# Tuning a minibinder against a centromere protein J domain

The target is a centromere protein J C-terminal domain-containing protein from Prymnesiophyceae.

Target sequence: MSRDHGCAVLSANPYFEPLPVEEGRPVLYATGTRKDVLPSGLQTVFFCNGDVKQTATSRRVVYYHAEADTTHVSEPDGTQLYHFPNGQVERHFADGLKEIVFADGSLKVMLPSGEVHEQVGAAGPLGV

Starting binder: MFDFYFSGQIKMSKEKALKFLKEMEKKFNARLQDDDDGEVQSVLIETDDFYVILSIFLSDDDDDVNLNIIILKKEE

In silico complex, binder last:
Amino acid sequence: MSRDHGCAVLSANPYFEPLPVEEGRPVLYATGTRKDVLPSGLQTVFFCNGDVKQTATSRRVVYYHAEADTTHVSEPDGTQLYHFPNGQVERHFADGLKEIVFADGSLKVMLPSGEVHEQVGAAGPLGV
Amino acid sequence: MFDFYFSGQIKMSKEKALKFLKEMEKKFNARLQDDDDGEVQSVLIETDDFYVILSIFLSDDDDDVNLNIIILKKEE
Repeated sequence: MSRDHGCAVLSANPYFEPLPVEEGRPVLYATGTRKDVLPSGLQTVFFCNGDVKQTATSRRVVYYHAEADTTHVSEPDGTQLYHFPNGQVERHFADGLKEIVFADGSLKVMLPSGEVHEQVGAAGPLGV
Repeated sequence: MFDFYFSGQIKMSKEKALKFLKEMEKKFNARLQDDDDGEVQSVLIETDDFYVILSIFLSDDDDDVNLNIIILKKEE
């Protein structure tokens, strides 16, 4: 079992706050789950399967799903962000608005009404 | 690699969400991932064609939670 595999995930994933390498060792649970609590109150949990959860006092949660290589961010305002393995990023806002940035840079916006708007790239199709 | 992704949320009571995750854990013989504080529960279901992730982030104050659903379609 890799003890520091989750630290590599933290340093490589820009959604996570990095942890100082020289911090005291976290509490290790019988399941092999490990939890670090910083003086700021930031909590980071390292699961045996490679999942990582980080919770801020603001209630922002970052969760990395190791098997799916997918990052889920839950913001305090209710916004849910998903970063998928191919680089696609989705934002689901509390009011029902959804924004999808595809791996090729295309944008799709889905309004709460169900109306859909798409933008393929730079200024080319704007307002023409 | 994956062909496409689906993500969504269904708001429901905490009790219903927890029951649903336990039912899915049992039905698919999947492991329910939680931490010692009970702040997250997640089930990953793998089929031939999909990963399905069902998860909730538990809050101290809320009786309702979002059941988060992520589906990744495996490339053939």

All structures and binding effects here are computed predictions, and none has been measured.

## The binder's strands opposite target Glu67 and Tyr82

Introducing Y51L into the starting design, the first baseline, leaves its predicted grip about unchanged. Binder Tyr51 only grazes target Glu67, whereas leucine rests against Glu67 and Ala68. Binder Phe2 meanwhile loses target Pro85, and the substitution is not kept.

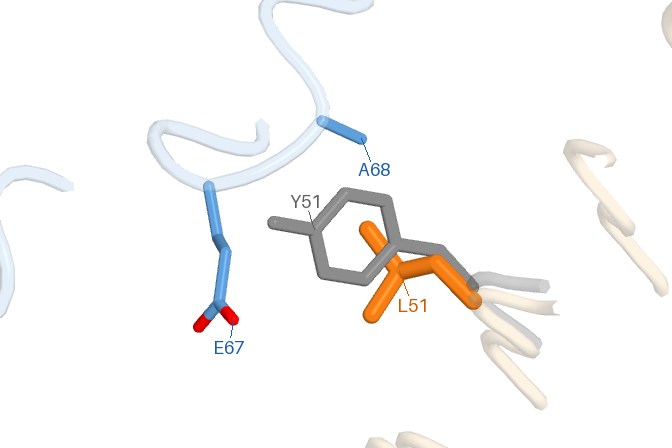
Y51L beside target Glu67 and Ala68, with the old side chain gray, the new one orange and target residues blue. Dashes in these pictures mark polar contacts in a single prediction; the description keeps to bonds found in a majority of the models.

The S7V variant probably binds worse, according to the prediction. Binder Ser7 lies against target Tyr82 and hydrogen-bonds to Glu90 and His92. Valine touches all three and Phe84 without those bonds, and its branched bulk may suit this partly polar site poorly.

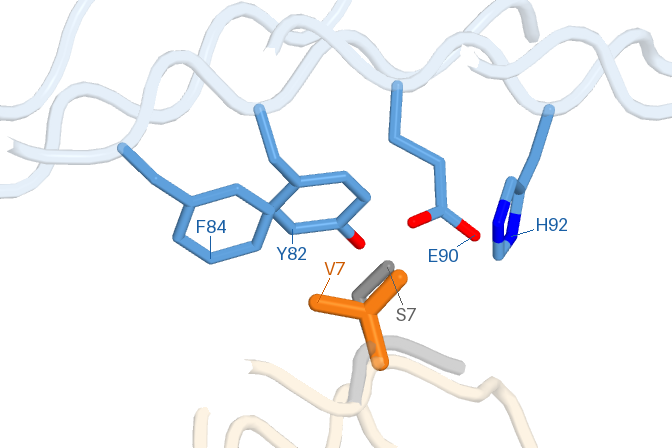
S7V among target Tyr82, Phe84, Glu90 and His92.

With S7G/Q9D, the binder likely ranks below the baseline in modelled affinity. Glycine gives up serine's packing and hydrogen bonds. Aspartate keeps the bonds of binder Gln9 to target Tyr82 and His92 but adds a charge, so either substitution could be responsible.

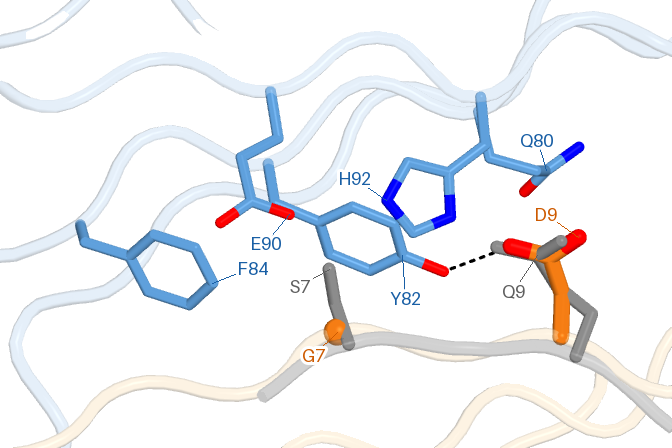
S7G/Q9D with target Gln80, Tyr82, Glu90 and His92.

## The acidic loop and neighboring strands

The D36V mutant is expected to bind more avidly than the baseline. Binder Asp36 contacts target Tyr29, and valine reaches Thr33 as well. Nearby, binder Gln33 and Asp34 gain hydrogen bonds to target Tyr63 and Thr31, respectively. A compact nonpolar group plausibly covers the aromatic ring better than a carboxylate, which is costly to strip of water. This variant becomes the baseline.

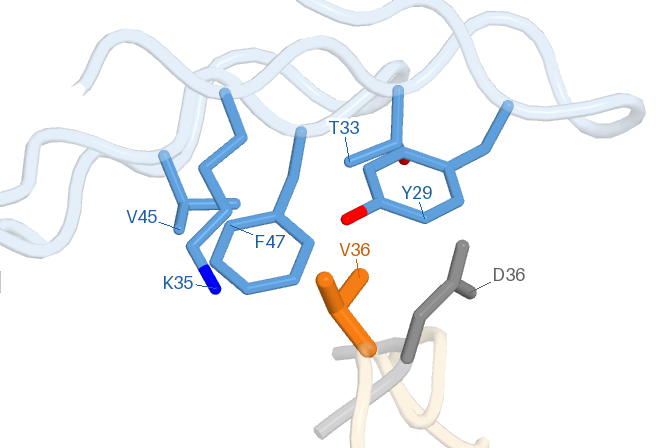
D36V near target Tyr29, Thr33 and Val45.

With F2Y/V36G, predicted binding comes out far weaker. Binder Tyr2 does not hold phenylalanine's contact with target Pro85, and binder Gly36 hardly reaches target Tyr29. Packing is lost at both sites, so their shares of the damage cannot be separated.

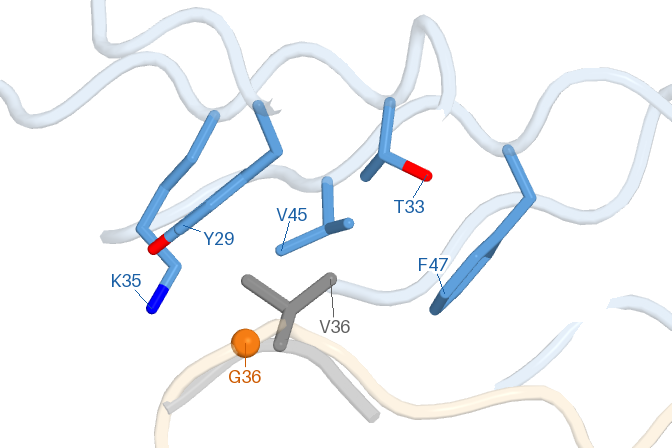
V36G near target Tyr29, Thr33 and Val45.

Grafting D37W onto the baseline greatly loosens its modelled grip. Binder Asp37 hydrogen-bonds to target Tyr29 and forms a salt bridge with Lys35, whereas tryptophan only leans on Tyr29. Binder Asp34 also loses target Thr31, suggesting that the large ring disturbs the surrounding loop.

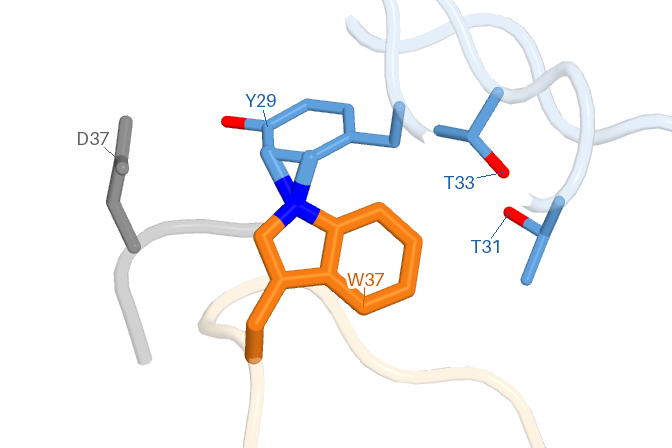
D37W near target Tyr29, Thr31 and Thr33, with the old binder overlaid on the new pose.

The G8A/I53V variant probably binds far worse, by prediction. Binder position 8 remains at the fringe of target Tyr82 and His92, and binder Val53 touches target His65 as isoleucine does. These local contacts do not explain the drop, although the acidic loop loses links to target Tyr29 and Lys35.

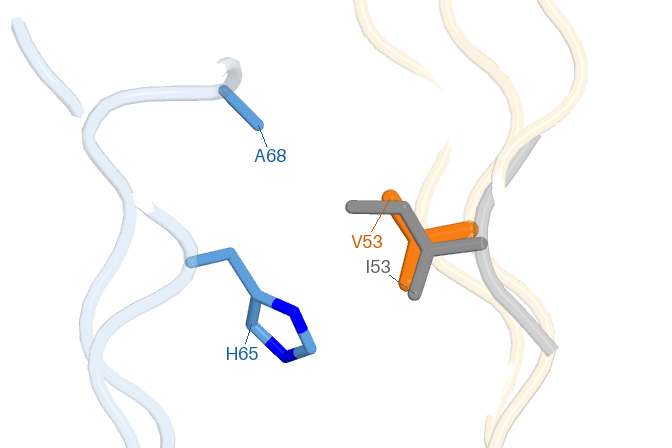
I53V beside target His65 and Ala68.

With E39I/L44G, the binder likely ranks far below the baseline in computed affinity. Binder Glu39 makes a salt bridge with target Lys35 and a backbone hydrogen bond to Lys53, while binder Leu44 rests on target Glu67. Neither replacement keeps a steady contact, and both losses may matter.

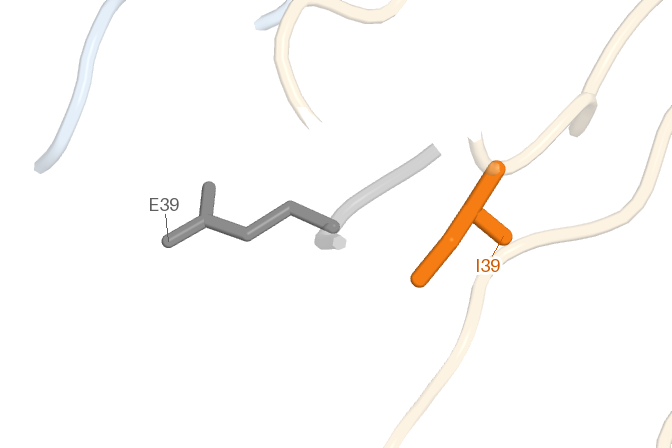
E39I with the old binder overlaid on the new pose and no target residue close enough to draw.

The S7A/D34E mutant is predicted to bind more avidly than the baseline. Binder Ala7 stays against target Tyr82 without serine's bonds to Glu90 and His92. Binder Glu34 gives up aspartate's bonds to target Thr31 and Thr33 and only brushes Phe47. Meanwhile, target Lys53 gains a salt bridge from binder Asp35 and a hydrogen bond from binder Gln41. That rearrangement may outweigh the losses, but neither substitution can be credited alone. Both join D36V in the baseline.

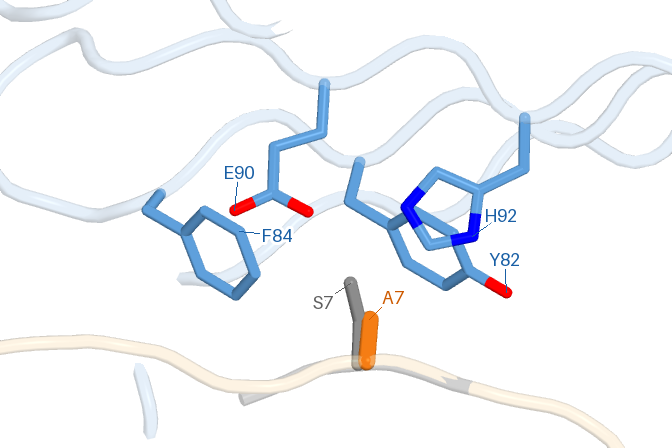
S7A among target Tyr82, Phe84, Glu90 and His92.

## Across the target's sheet and its flanking loops

With Y5F, computed binding comes out about equal to the baseline. The ring at binder position 5 still covers target Phe84, Pro85, Asn86 and Gln88, though the hydrogen bonds to Asn86 disappear. The hydroxyl seems dispensable, but Tyr5 stays.

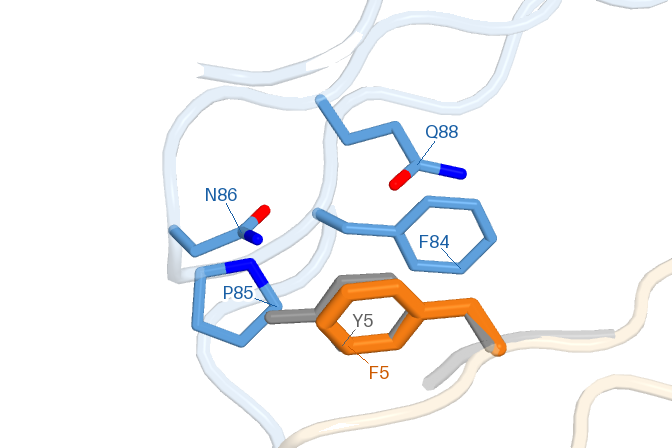
Y5F against target Phe84, Pro85, Asn86 and Gln88.

Adding I53Q to the baseline loosens its predicted grip. Both side chains touch target His65, so the contacts offer no explanation. Isoleucine's particular shape and hydrophobicity may fit this strand position better.

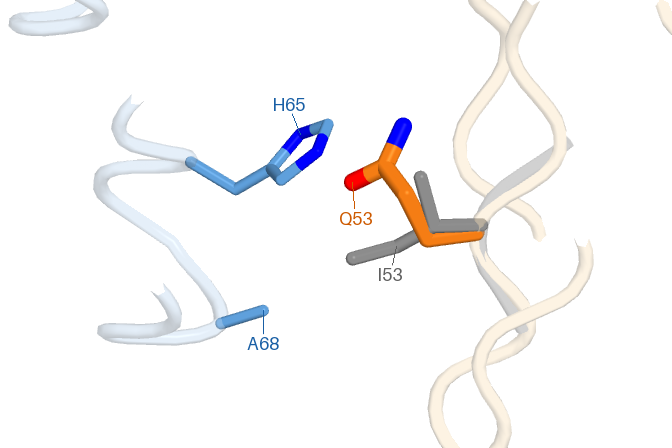
I53Q beside target His65 and Ala68.

The Q41Y/I70H variant probably binds far worse, as modelled. Binder Gln41 hydrogen-bonds to target Lys53 and lies against Tyr63, while tyrosine finds no lasting partner. Binder His70 keeps isoleucine's contact with target Tyr82 and adds His72, but brings polarity between these rings. The salt bridge from binder Arg31 to target Glu67 also disappears.

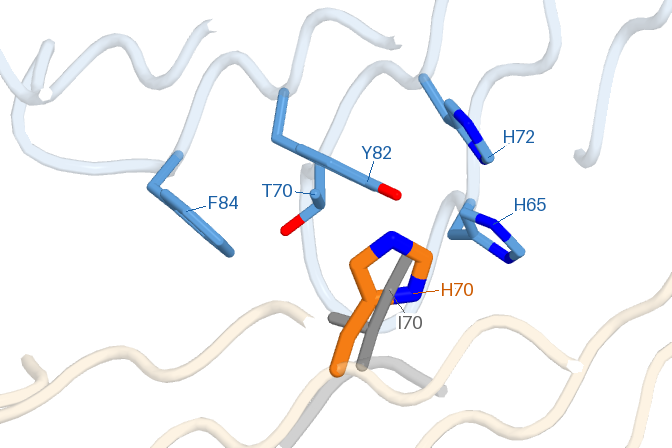
I70H near target His65, His72, Tyr82 and Phe84.

With the reversion V36D, the binder likely ranks below the baseline in predicted affinity. In this baseline, binder Val36 sits on target Tyr29 and Val45. Aspartate trades that packing for a salt bridge to target Lys35, and binder Asp35 loses its bridge to target Lys53. This supports the inference that the site prefers compact nonpolar contact, even when a charge partner is available.

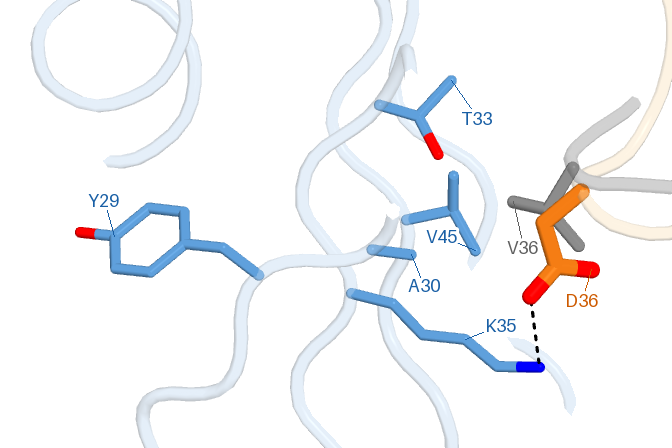
V36D near target Tyr29, Lys35 and Val45.

The L44K/F57Y mutant is expected to bind less avidly than the baseline. Binder Lys44 abandons leucine's contact with target Glu67 to pair with Asp51. Binder Phe57 spans target Val61, Tyr63, His72 and Ser74, whereas tyrosine exchanges Ser74 for Lys53 and hydrogen-bonds to His72. The new polar links may not repay the bonds that binder Asp35 and Gln41 lose with target Lys53.

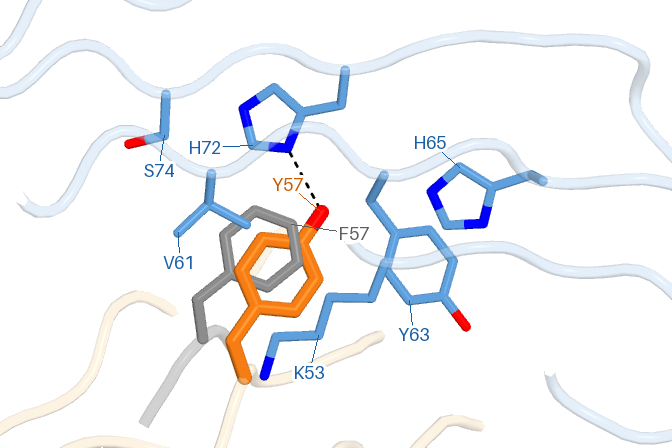
F57Y among target Lys53, Val61, Tyr63 and His72.

With Y5D, modelled binding comes out weaker. Aspartate retains only target Phe84 from the patch that binder Tyr5 covers, and binder Phe2 loses target Pro85. Set beside the neutral Y5F result, this points to the aromatic ring as the useful feature.

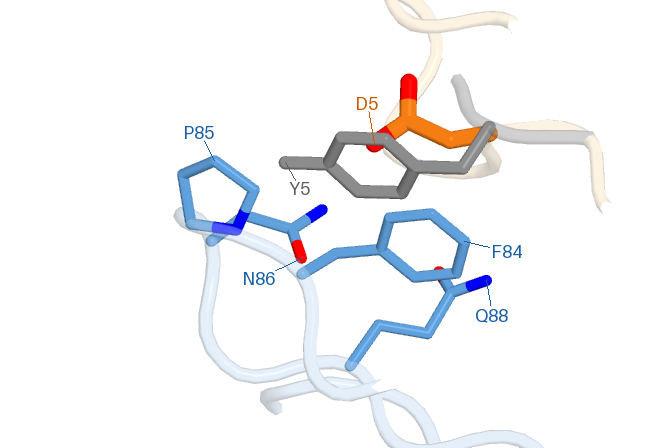
Y5D near target Phe84, Pro85, Asn86 and Gln88.

Grafting F6V/N68L onto the baseline loosens its computed grip. Binder Phe6 skims target Phe84, and valine loses even that. Binder Leu68 keeps asparagine's contact with target His72 and adds Tyr82. The contacts leave the decline unexplained, though Phe6 might support the binder's own fold.

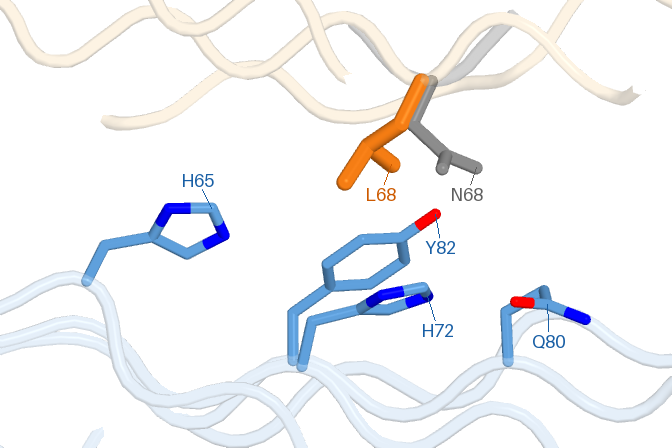
N68L near target His65, His72, Gln80 and Tyr82.

The I53W/F57M variant probably binds far worse, according to the prediction. Binder Trp53 adds a hydrogen bond to target His65 and reaches Glu67, while binder Met57 loses target Ser74. Farther off, binder Tyr5 loses its bond to the backbone of target Asn86, and binder Leu72 leaves target Pro85. The altered shapes may change how the whole sheet sits.

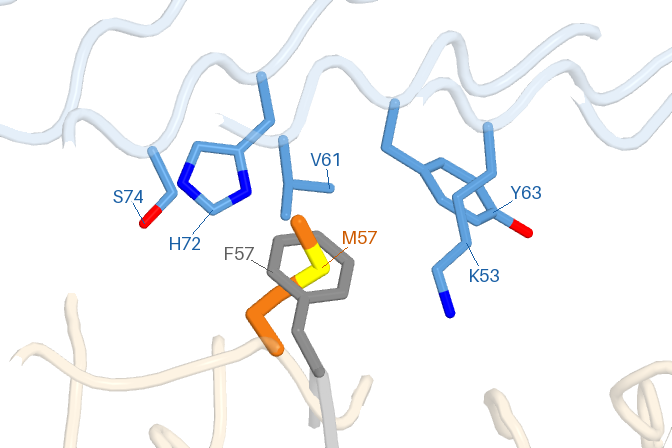
F57M among target Val61, Tyr63, His72 and Ser74.

With Q41L/Y51F, the binder likely ranks alongside the baseline in predicted affinity. Binder Leu41 lies against target Phe47 and Lys53, perhaps offsetting the loss of glutamine's hydrogen bond. Binder Phe51 meets target Glu67 just as tyrosine does. Neither substitution is kept.

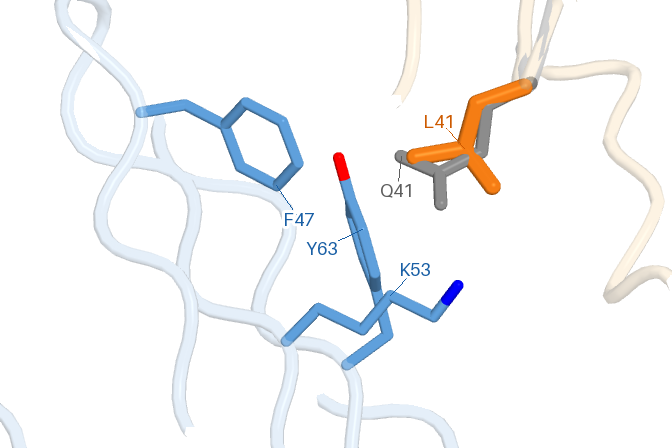
Q41L beside target Phe47, Lys53 and Tyr63.

The A7V/V36L mutant is predicted to bind far less avidly than the baseline. Binder Val7 adds target Phe84 to its Tyr82 contact, and binder Leu36 keeps target Tyr29 but swaps Val45 for Thr33 and Lys35. Binder Tyr5 loses its packing against target Pro85 and Asn86. Crowding at position 7 would agree with the S7V result, though leucine may contribute too.

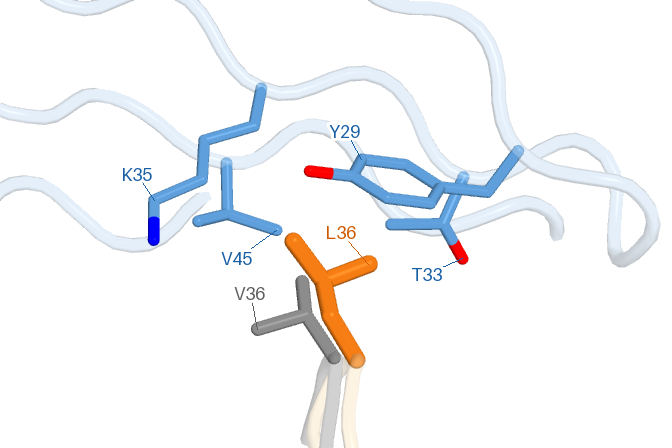
V36L near target Tyr29, Thr33, Lys35 and Val45.

## The whole interface

The best design carries S7A/D34E/D36V and is predicted to bind far better than the starting design, with a confidently modelled interface.

Final binder: MFDFYFAGQIKMSKEKALKFLKEMEKKFNARLQEDVDGEVQSVLIETDDFYVILSIFLSDDDDDVNLNIIILKKEE

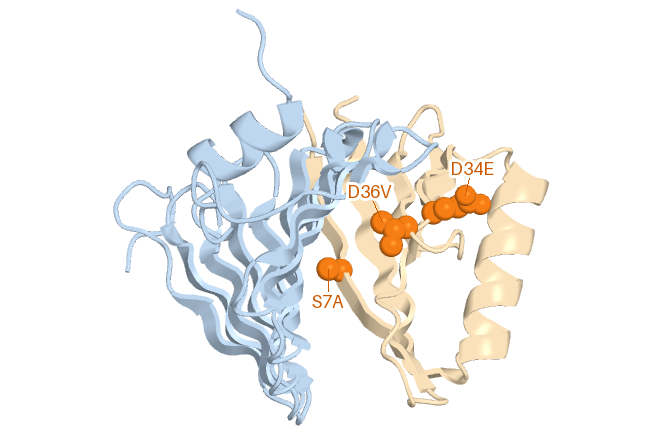
The final complex, with the target pale blue, the binder pale orange and side chains that differ from the start as orange spheres.

The predictions favor an aromatic ring at binder position 5, over target Phe84 and Pro85, and a compact hydrophobe at position 36, where valine meets target Tyr29 and Val45. Position 7 does best with a small side chain against target Tyr82, with alanine succeeding in combination with Glu34.

They also favor keeping binder Ile53 against target His65 and Asp37 in the acidic loop. Binder Leu44, Phe57 and Ile70 supply nonpolar packing that seems worth preserving, though the evidence comes only from paired substitutions. Binder Asp35 and Gln41 engage target Lys53, with leucine a tolerated alternative at 41, and position 51 accepts tyrosine, phenylalanine or leucine.

The predictions disfavor aspartate at binder positions 5 and 36, valine at 7, tryptophan at 37 and glutamine at 53. Extra bulk or a new salt bridge is no assurance of improvement, especially when contacts elsewhere on the interface give way.